The site on this target sets a mixed chemical problem. Much of it is strand surface lined with small and greasy side chains, which calls for nonpolar contact. Yet a basic residue and an acidic one sit within it, and a buried charge left without a partner is costly. A binder has to cover the greasy part and answer both charges at once.

The target is a glutamine amidotransferase, a member of an enzyme family that takes nitrogen from glutamine for use in biosynthesis. The binder is a nanobody, numbered here sequentially along the chain. All structures below were predicted, and whether each mutation helped, hurt or did nothing for binding was likewise judged by computation, not by experiment.

Target sequence: MPAAPSALRLAVVEVTRSRPHDSAYHSYIDLLNSRVVREAEAQGYSVSRIAAADVGAEALLESTRDADAIVVMGGEDIAPRFYGGASEYPSQGRHFEVADEAQIALVRRAVETSTPLLGICRGLQIINVALGGTLVQDIGTETIHKNLDVPVDETMAGHDVAVRASSRLAATLGASVVVQSAHHQAVDALGSGLVVVATAADGLPEAVEHVSAPIIGIQWHPEDPGAPVGQLELLLAALHRDEALAA

Starting nanobody: QVQLVESGGGSVQAGGSLRLSCAASGSISSFYAVGWFRQAPGKEREGVAALDLDFDIAYYADSVKGRFTVSLDNAKNTVYLQMNSLKPEDTALYYCAAREEYRAFFFKEDYADYWGQGTQVTVSA

Modelled complex:
């Protein structure tokens, strides 16, 4: 094989590297984040893994200035003040407002600079909030979107999503996709420039795309070990199809 | 503003069928979703069926799945609700509703932007 060109730089941005208050959740999140890093490295990316709460907005923006693509990972709920939600809500967990602020700033810059960005789970919600949208703060207990009353590594529920045939996402995954989900919040009012491109059987949005920037958010977890084989690989490969031709 | 007008209500014996119509004064295909709610006496209004006009997918309340079908006739600018195997508990005032933009939950009535005045369905035992 001839020598490869210089590696594209991918930033994988998570909430925090430290959860001493919930070691089981932290271990599971670390597994998910590590799977994204390993798959991106297997595709030839030079990967930086950055914790937004640990470094803050200024350092996050500086260290990702030269990133060719960005993945914003799942994690804790966004604090309500960022989308005007009620300060208390059902199943409310811990908030990392430093991560919220930093990741919102990162998405806004990625839209401005047309930097490819994939948001996963929380990452979709950050995309929506960054562009002025709102969230449903709790979708309730009668849901297809997660398993209830189980250990954290068993919360993922499989279900189908319909994907808009004309979307960039459908070009990557097709018009009907089986996914692994674990979330209790969802996109409500859409942020500016976003369109819904995937929906679940109950009508909740499962993906958004930006109309002009290469920004995609998905509500499910392609990085979960139970996800269909190749799903994460296809999504990461799609991040650089426009970048392979870098003009 | 868009006006929604329901018709086709009436009285029917249990096991019978009715078809409700909802005619819109403006282009119905310009909405994100259109659908049907119902309110039985002394009860809260509840969602029955909705058609996502963006994905062309129908959604149904569990109590009516397999018995009711929602559909659209774009040429007539009309949404239909075909109700088969009717039961006394289906007795209610049925409302057409429409929503201009995406919002979560098709059956949350606060997210509907336009409402019809309703048509009565009465199902005798």
């Amino acid at each position: 094989m001839p020598a490869a060109p210089s590696a594209l730089r991918l930033a994988v941005v998570e909430v925090t590297r430290s959860r001493p208050h919930d070691s089981a959740y932290h271990s599971y999140i670390d597994l998910l984040n590590s799977r994204v890093v390993r798959e991106a490295e297997a595709q030839g990316y030079s990967v930086s893994r950055i914790a937004a709460a640990d470094v803050g907005a200024e350092a996050l923006l500086e260290s990702t200035r030269d990133a060719d693509a960005i993945v914003v990972m799942g994690g804790e709920d966004i604090a309500p003040r960022f989308y005007g939600g009620a300060s208390e809500y059902p199943s409310q967990g811990r908030h990392f407002e430093v991560a919220d602020e930093a990741q919102i700033a990162l998405v806004r810059r990625a839209v401005e600079t047309s930097t490819p960005l994939l948001g996963i789970c929380r990452g979709l919600q950050i995309i929506n909030v960054a562009l002025g949208g709102t969230l449903v703060q709790d979708i309730g207990t009668e849901t297809i979107h997660k398993n209830l009353d189980v250990p954290v590594d068993e919360t993922m529920a499989g279900h189908d999503v319909a994907v808009r045939a004309s979307s960039r996402l459908a070009a990557t995954l097709g018009a009907s996709v089986v996914v692994q989900s674990a979330h209790h919040q969802a996109v409500d009012a859409l942020g500016s420039g976003l369109v819904v491109v995937a929906t679940a059987a109950d009508g909740l949005p499962e993906a958004v795309e930006h109309v002009s920037a290469p920004i995609i958010g998905i509500q499910w977890h392609p990085e979960d070990p139970g996800a269909p084989v190749g799903q994460l690989e296809l999504l990461l490969a799609a991040l650089h199809r426009d970048e392979a031709l870098a003009a | 503003q868009v006006q929604l007008v329901e018709s086709g209500g009436g009285s029917v014996q249990a096991g019978g069928s009715l078809r409700l119509s909802c005619a819109a004064s403006g282009s119905i295909s310009s909405f994100y979703a259109v659908g049907w709610f119902r309110q039985a006496p002394g009860k809260e209004r509840e969602g029955v069926a909705a058609l996502d006009l963006d994905f062309d997918i129908a959604y149904y309340a569990d109590s009516v799945k397999g018995r009711f079908t929602v559909s659209l006739d774009n040429a007539k600018n009309t949404v239909y609700l075909q109700m088969n195997s009717l039961k006394p508990e289906d007795t209610a005032l049925y409302y057409c509703a429409a929503r201009e933009e995406y919002r979560a939950f098709f059956f949350k009535e606060d997210y509907a932007d336009y409402w019809g005045q309703g048509t009565q369905v009465t199902v005798s035992a």

In the starting model, CDR2 and CDR3 made the contacts. Binder F55 lay across target R164, V196, V197, A198 and T199, while binder D54 formed a salt bridge with target R164. Binder R103 formed a second salt bridge, with target D188, which also received hydrogen bonds from binder Y111 and from the backbone of binder A104. This was the first parent sequence.

## Variant 1: Y102P

Y102P on the target: probable impairment, and a large one. The parent sequence stayed as it was. Binder Y102, in CDR3, had packed against target D188, L190, V196 and P205. With proline there, the model no longer settled on a trustworthy placement, so the new contacts could not be read. Proline is smaller and has no aromatic ring, so in this background the loss of contact area may have mattered.

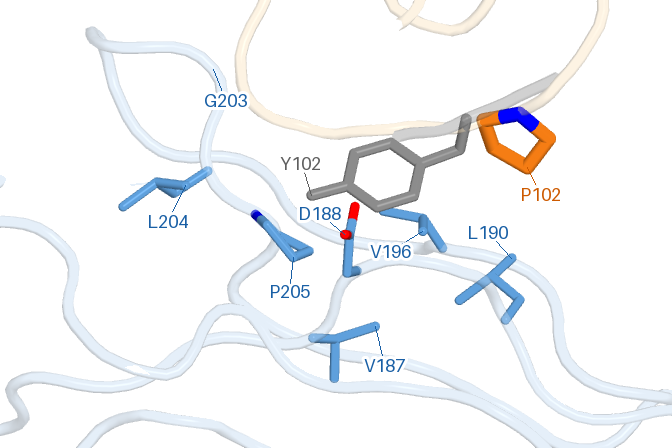
Y102P laid onto the earlier design's pose, with the old side chain in gray, the new one in orange and target residues including D188, L190, V196 and P205 in blue. Only one of the repeated predictions is pictured each time, with dashes for its possible hydrogen bonds; the text follows the consensus of the predictions, so the two can differ.

## Variant 2: F106P

For the F106P variant, we'd expect binding to be on par with the parent sequence's, so the mutation was not carried forward. Binder F106, in CDR3, had touched only target G203. The proline made light contact with target D202 and G203, and neighboring binder A104 lost its packing against target D188. Glycine offers no side chain to grip, so the phenylalanine probably had little to lose.

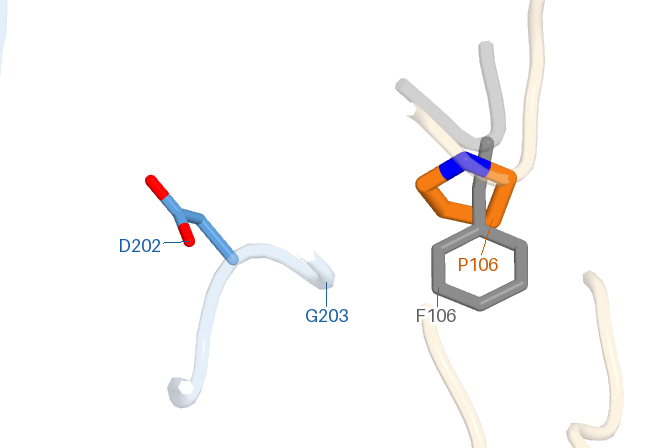
F106P beside target D202 and G203.

## Variant 3: F55L + F106T

For the F55L + F106T variant, the predicted strength of binding shrank greatly, and the parent sequence was kept. Binder F55, in CDR2, had covered target R164, V196, V197, A198 and T199; binder F106 had touched target G203. Neither replacement could be placed with confidence. Leucine is greasy but lacks the flat aromatic ring, which may have cost coverage of the strands. Because the two mutations came together, the drop can't be pinned on either.

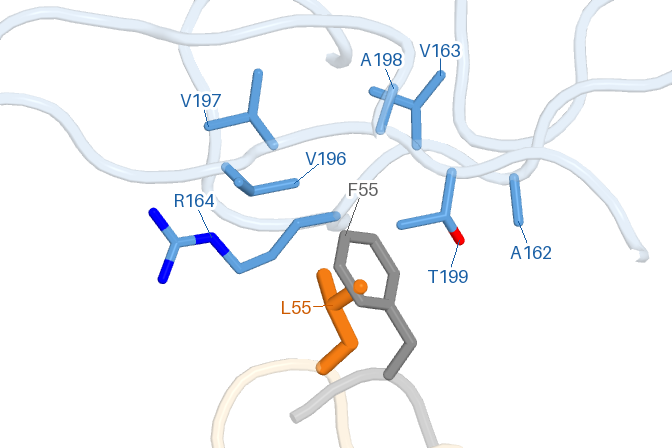
F55L beside target R164, V196, V197, A198 and T199.

## Variant 4: A58T + Y102P + K108R

By the model's reckoning, the A58T + Y102P + K108R variant was a far weaker binder than the parent sequence, which remained in place. Binder A58 and K108 had made no steady contact with the target, whereas binder Y102 had packed on target D188, L190, V196 and P205. None of the three new side chains had a reliable position. Y102P alone had already been predicted to do great harm in this same background, so it may account for the result here; the other two mutations remain untested on their own.

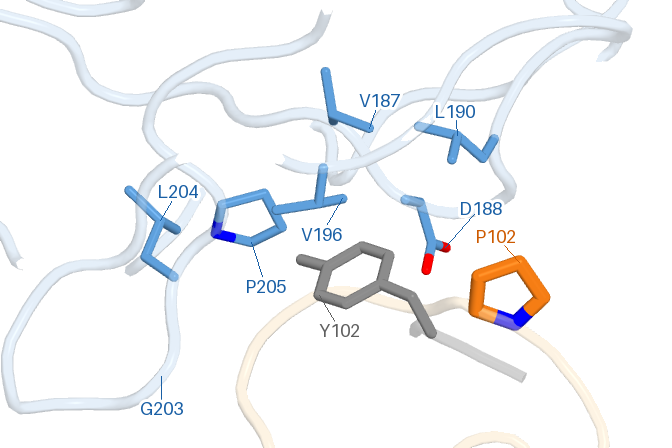
Y102P beside target D188, L190, V196 and P205.

## Variant 5: D52N + Y102P + F105Y

D52N + Y102P + F105Y on the target: probable improvement. This triple variant became the new parent sequence. Binder P102 now packed on target L190 and V196, giving up the tyrosine's contacts with D188 and P205. Binder Y105 kept the phenylalanine's contact with target V136 and added L204. Binder D54, itself unchanged, now packed on target R164 as well. Binder N52, like D52 before it, touched nothing steadily.

The lesson is about context. The same proline that looked harmful alone was acceptable in this company, though the trial can't say which partner made the difference.

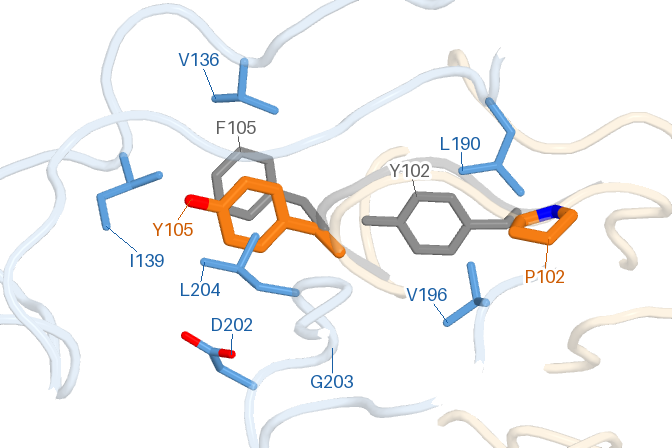
Y102P and F105Y beside target V136, L190, V196 and L204.

## Variant 6: D54Y + F55Y + Y111V

For the D54Y + F55Y + Y111V variant, we'd expect binding to be far weaker than the parent sequence's, so none of the three was kept. In the parent, binder D54 held its salt bridge to target R164, binder F55 reached across target A162 and V163 as well as its earlier partners, and binder Y111 hydrogen-bonded to target D188. The variant gave no dependable pose. D54Y removed the negative charge that faced R164, and Y111V removed a polar group that faced D188; either loss could have contributed, but the trial doesn't separate them.

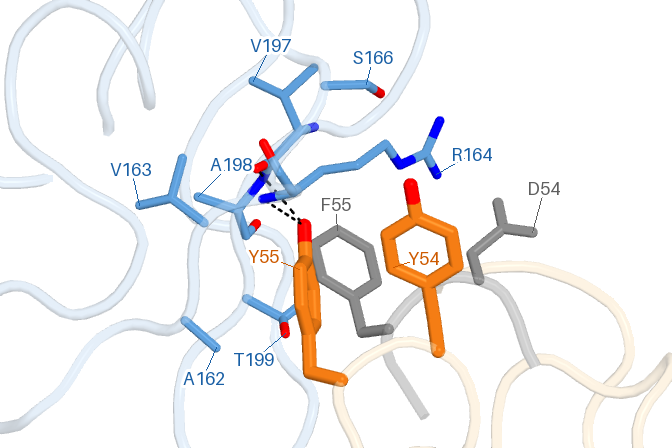
D54Y and F55Y beside target A162, V163, R164, V197, A198 and T199.

## Variant 7: R103H

For the R103H variant, the predicted strength of binding shrank greatly, and the parent sequence was retained. Binder R103, in CDR3, had packed on target D188 and A189 and formed a salt bridge with D188. The histidine could not be placed reliably. Histidine is shorter and mostly uncharged at neutral pH, so it was probably a poor substitute opposite an aspartate.

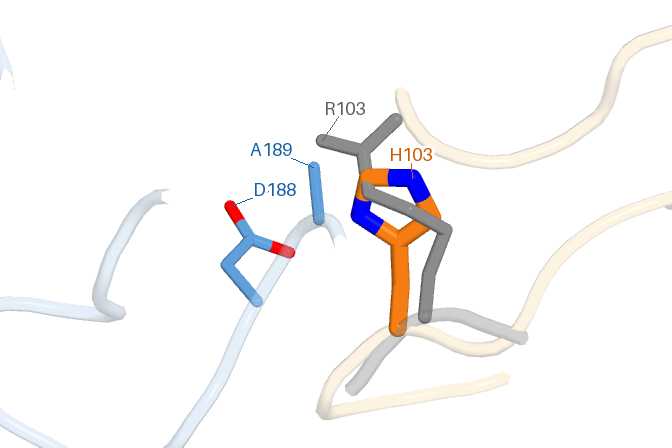
R103H beside target D188 and A189.

## Variant 8: F106P + E109P

By the model's reckoning, the F106P + E109P variant was a stronger binder than the parent sequence, and it took over as the new parent. The contacts don't explain the gain. Binder P106 only grazed target D202 and G203, where F106 had packed on G203, and position 109 made no steady contact before or after. Prolines restrict a backbone, so a stiffer CDR3 is one possible reason. F106P alone had looked neutral, but in an older background, so the credit belongs to the pair.

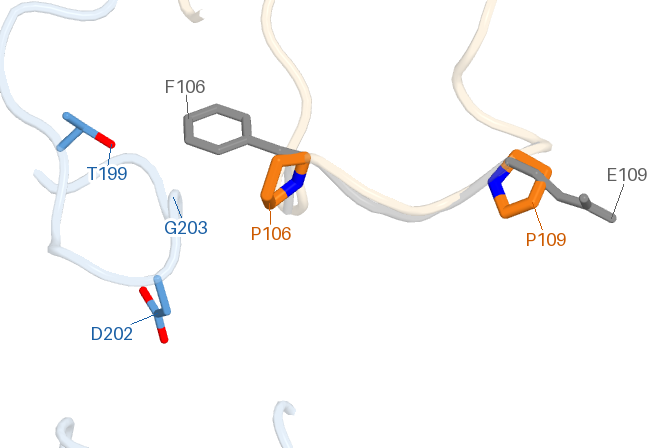
F106P and E109P, with target T199, D202 and G203 drawn.

## Variant 9: Y111D

Y111D on the target: probable impairment, again large, and the mutation was dropped. Binder Y111 had packed on target D188 and hydrogen-bonded to it. The aspartate had no confident position. It would have set a negative charge near another negative charge, and repulsion is the likely reason.

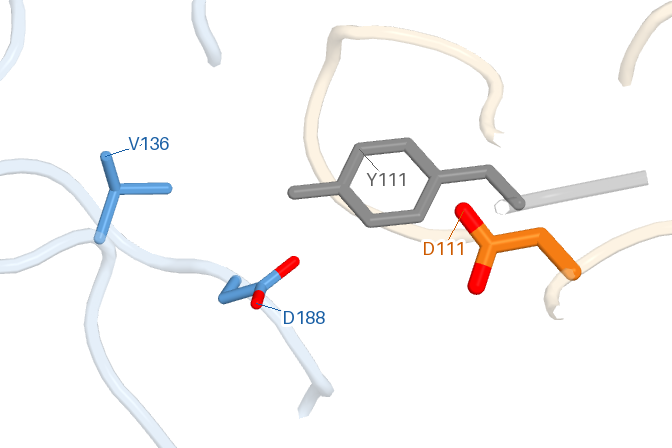
Y111D beside target V136 and D188.

## Variant 10: R103K + Y105H

For the R103K + Y105H variant, we'd expect binding to be far weaker than the parent sequence's, which was left unchanged. Binder R103 had paired with target D188, and binder Y105 had packed on target V136 and L204. Neither new side chain could be located with confidence. Lysine keeps the positive charge, so charge alone doesn't explain the drop; histidine, more polar than tyrosine, may have suited V136 and L204 poorly. The two effects remain tangled.

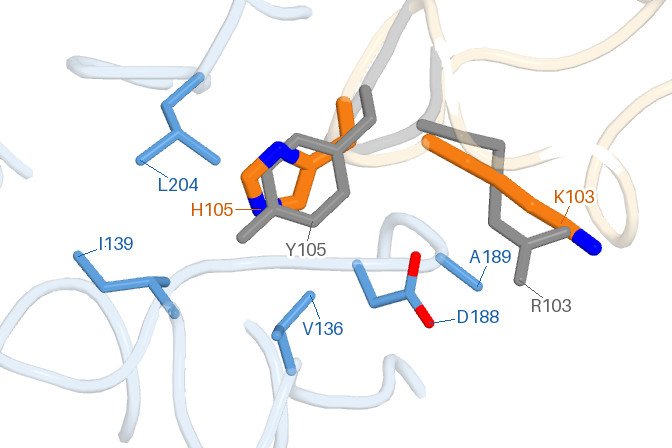
R103K and Y105H beside target V136, D188, A189 and L204.

## Variant 11: A104S + Y105A + P106R

For the A104S + Y105A + P106R variant, the predicted strength of binding shrank greatly, and the parent sequence carried on. Binder A104 had packed on target D188 and hydrogen-bonded to it through its backbone, binder Y105 had covered target V136 and L204, and binder P106 had only skimmed D202 and G203. The model found no firm pose for the replacements. Y105A removed most of a large side chain from a greasy patch, a plausible contributor, but no single mutation can be blamed.

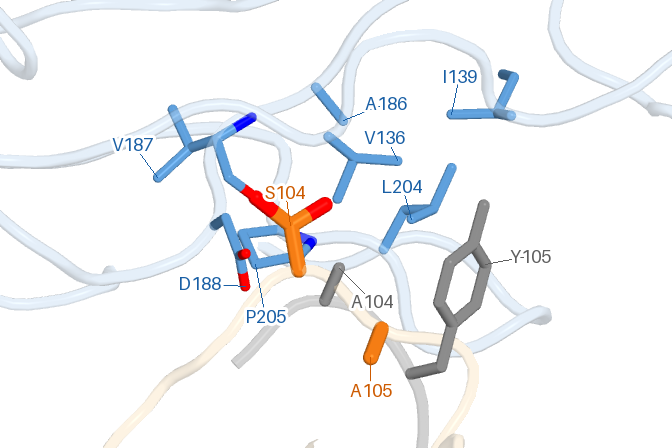
A104S and Y105A beside target V136, D188 and L204.

## Variant 12: D110G

By the model's reckoning, the D110G variant was a weaker binder than the parent sequence, so D110 stayed. Position 110 made no steady contact with the target in either form, so the contacts don't explain the result. Glycine loosens a backbone, and a less ordered CDR3 is one possibility.

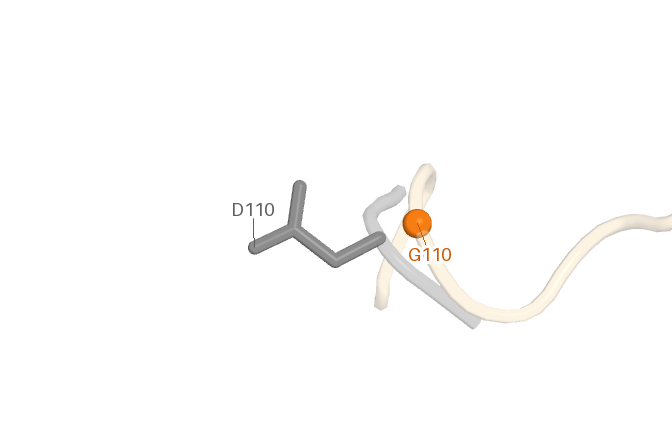
D110G, with no target residue close enough to be drawn.

## Variant 13: A33L

A33L on the target: probable improvement, and the variant became the new parent sequence. Position 33 lies in CDR1 and touched nothing steadily before or after. The contacts are silent on the cause; the larger greasy side chain may have helped packing within the nanobody itself.

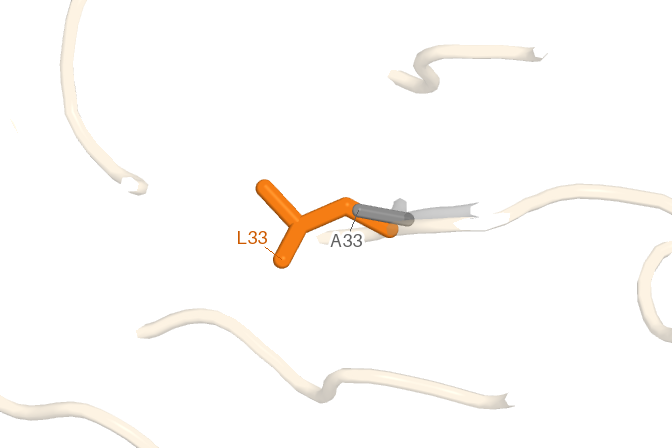
A33L, with no target residue close enough to be drawn.

## Variant 14: R103D

For the R103D variant, we'd expect binding to be far weaker than the parent sequence's, and R103 was kept. The salt bridge to target D188 was gone, and the binder shifted in the predicted pose. Binder D103 made only slight contact with target L190 and L194, the backbone hydrogen bond from binder A104 to D188 was lost, and binder P102 moved from L190 and V196 to R164. New contacts, including a hydrogen bond from the binder Y59 side chain to the backbone of target G203, did not make up for this. Swapping a positive charge for a negative one opposite D188 probably drove the binder away.

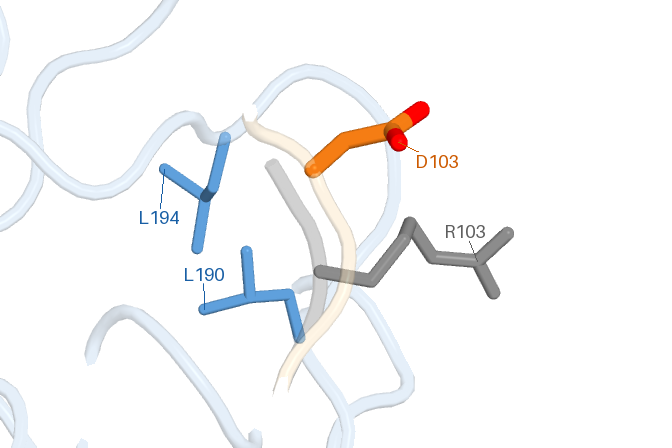
R103D, with the old binder laid onto the new pose, beside target L190 and L194.

## The best design

The best design was the parent sequence from variant 13, carrying A33L, D52N, Y102P, F105Y, F106P and E109P. It was predicted to bind far better than the starting nanobody, with a confidently modelled interface.

Final sequence: QVQLVESGGGSVQAGGSLRLSCAASGSISSFYLVGWFRQAPGKEREGVAALNLDFDIAYYADSVKGRFTVSLDNAKNTVYLQMNSLKPEDTALYYCAAREEPRAYPFKPDYADYWGQGTQVTVSA

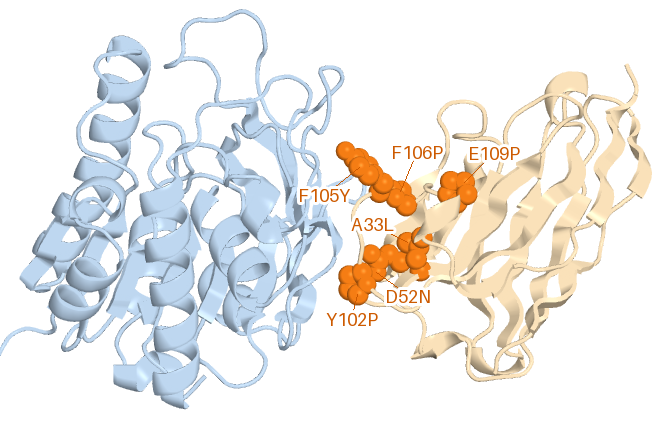
The whole final complex, target in pale blue and binder in pale orange, with the side chains that differ from the start as orange spheres.

## What this target wants from a binder

The predictions favor a binder that answers both charges. Opposite target D188, they favor arginine at 103: histidine and aspartate each did badly alone, and lysine did badly alongside Y105H. Tyrosine suits 111, where aspartate failed alone and valine failed in a group. Opposite target R164, an acid at 54 makes sense, though it was replaced only in a group.

For the greasy strands, the predictions favor phenylalanine at 55; leucine and tyrosine appeared only in poor combinations. An aromatic at 105 fits V136 and L204, with histidine and alanine doubtful for the same reason. Proline at 102 depends on its companions, and position 106 has little contact to lose.

Away from the contacts, leucine at 33 and aspartate at 110 were favored, for reasons the interface doesn't show. Above all, avoid placing negative charge near D188.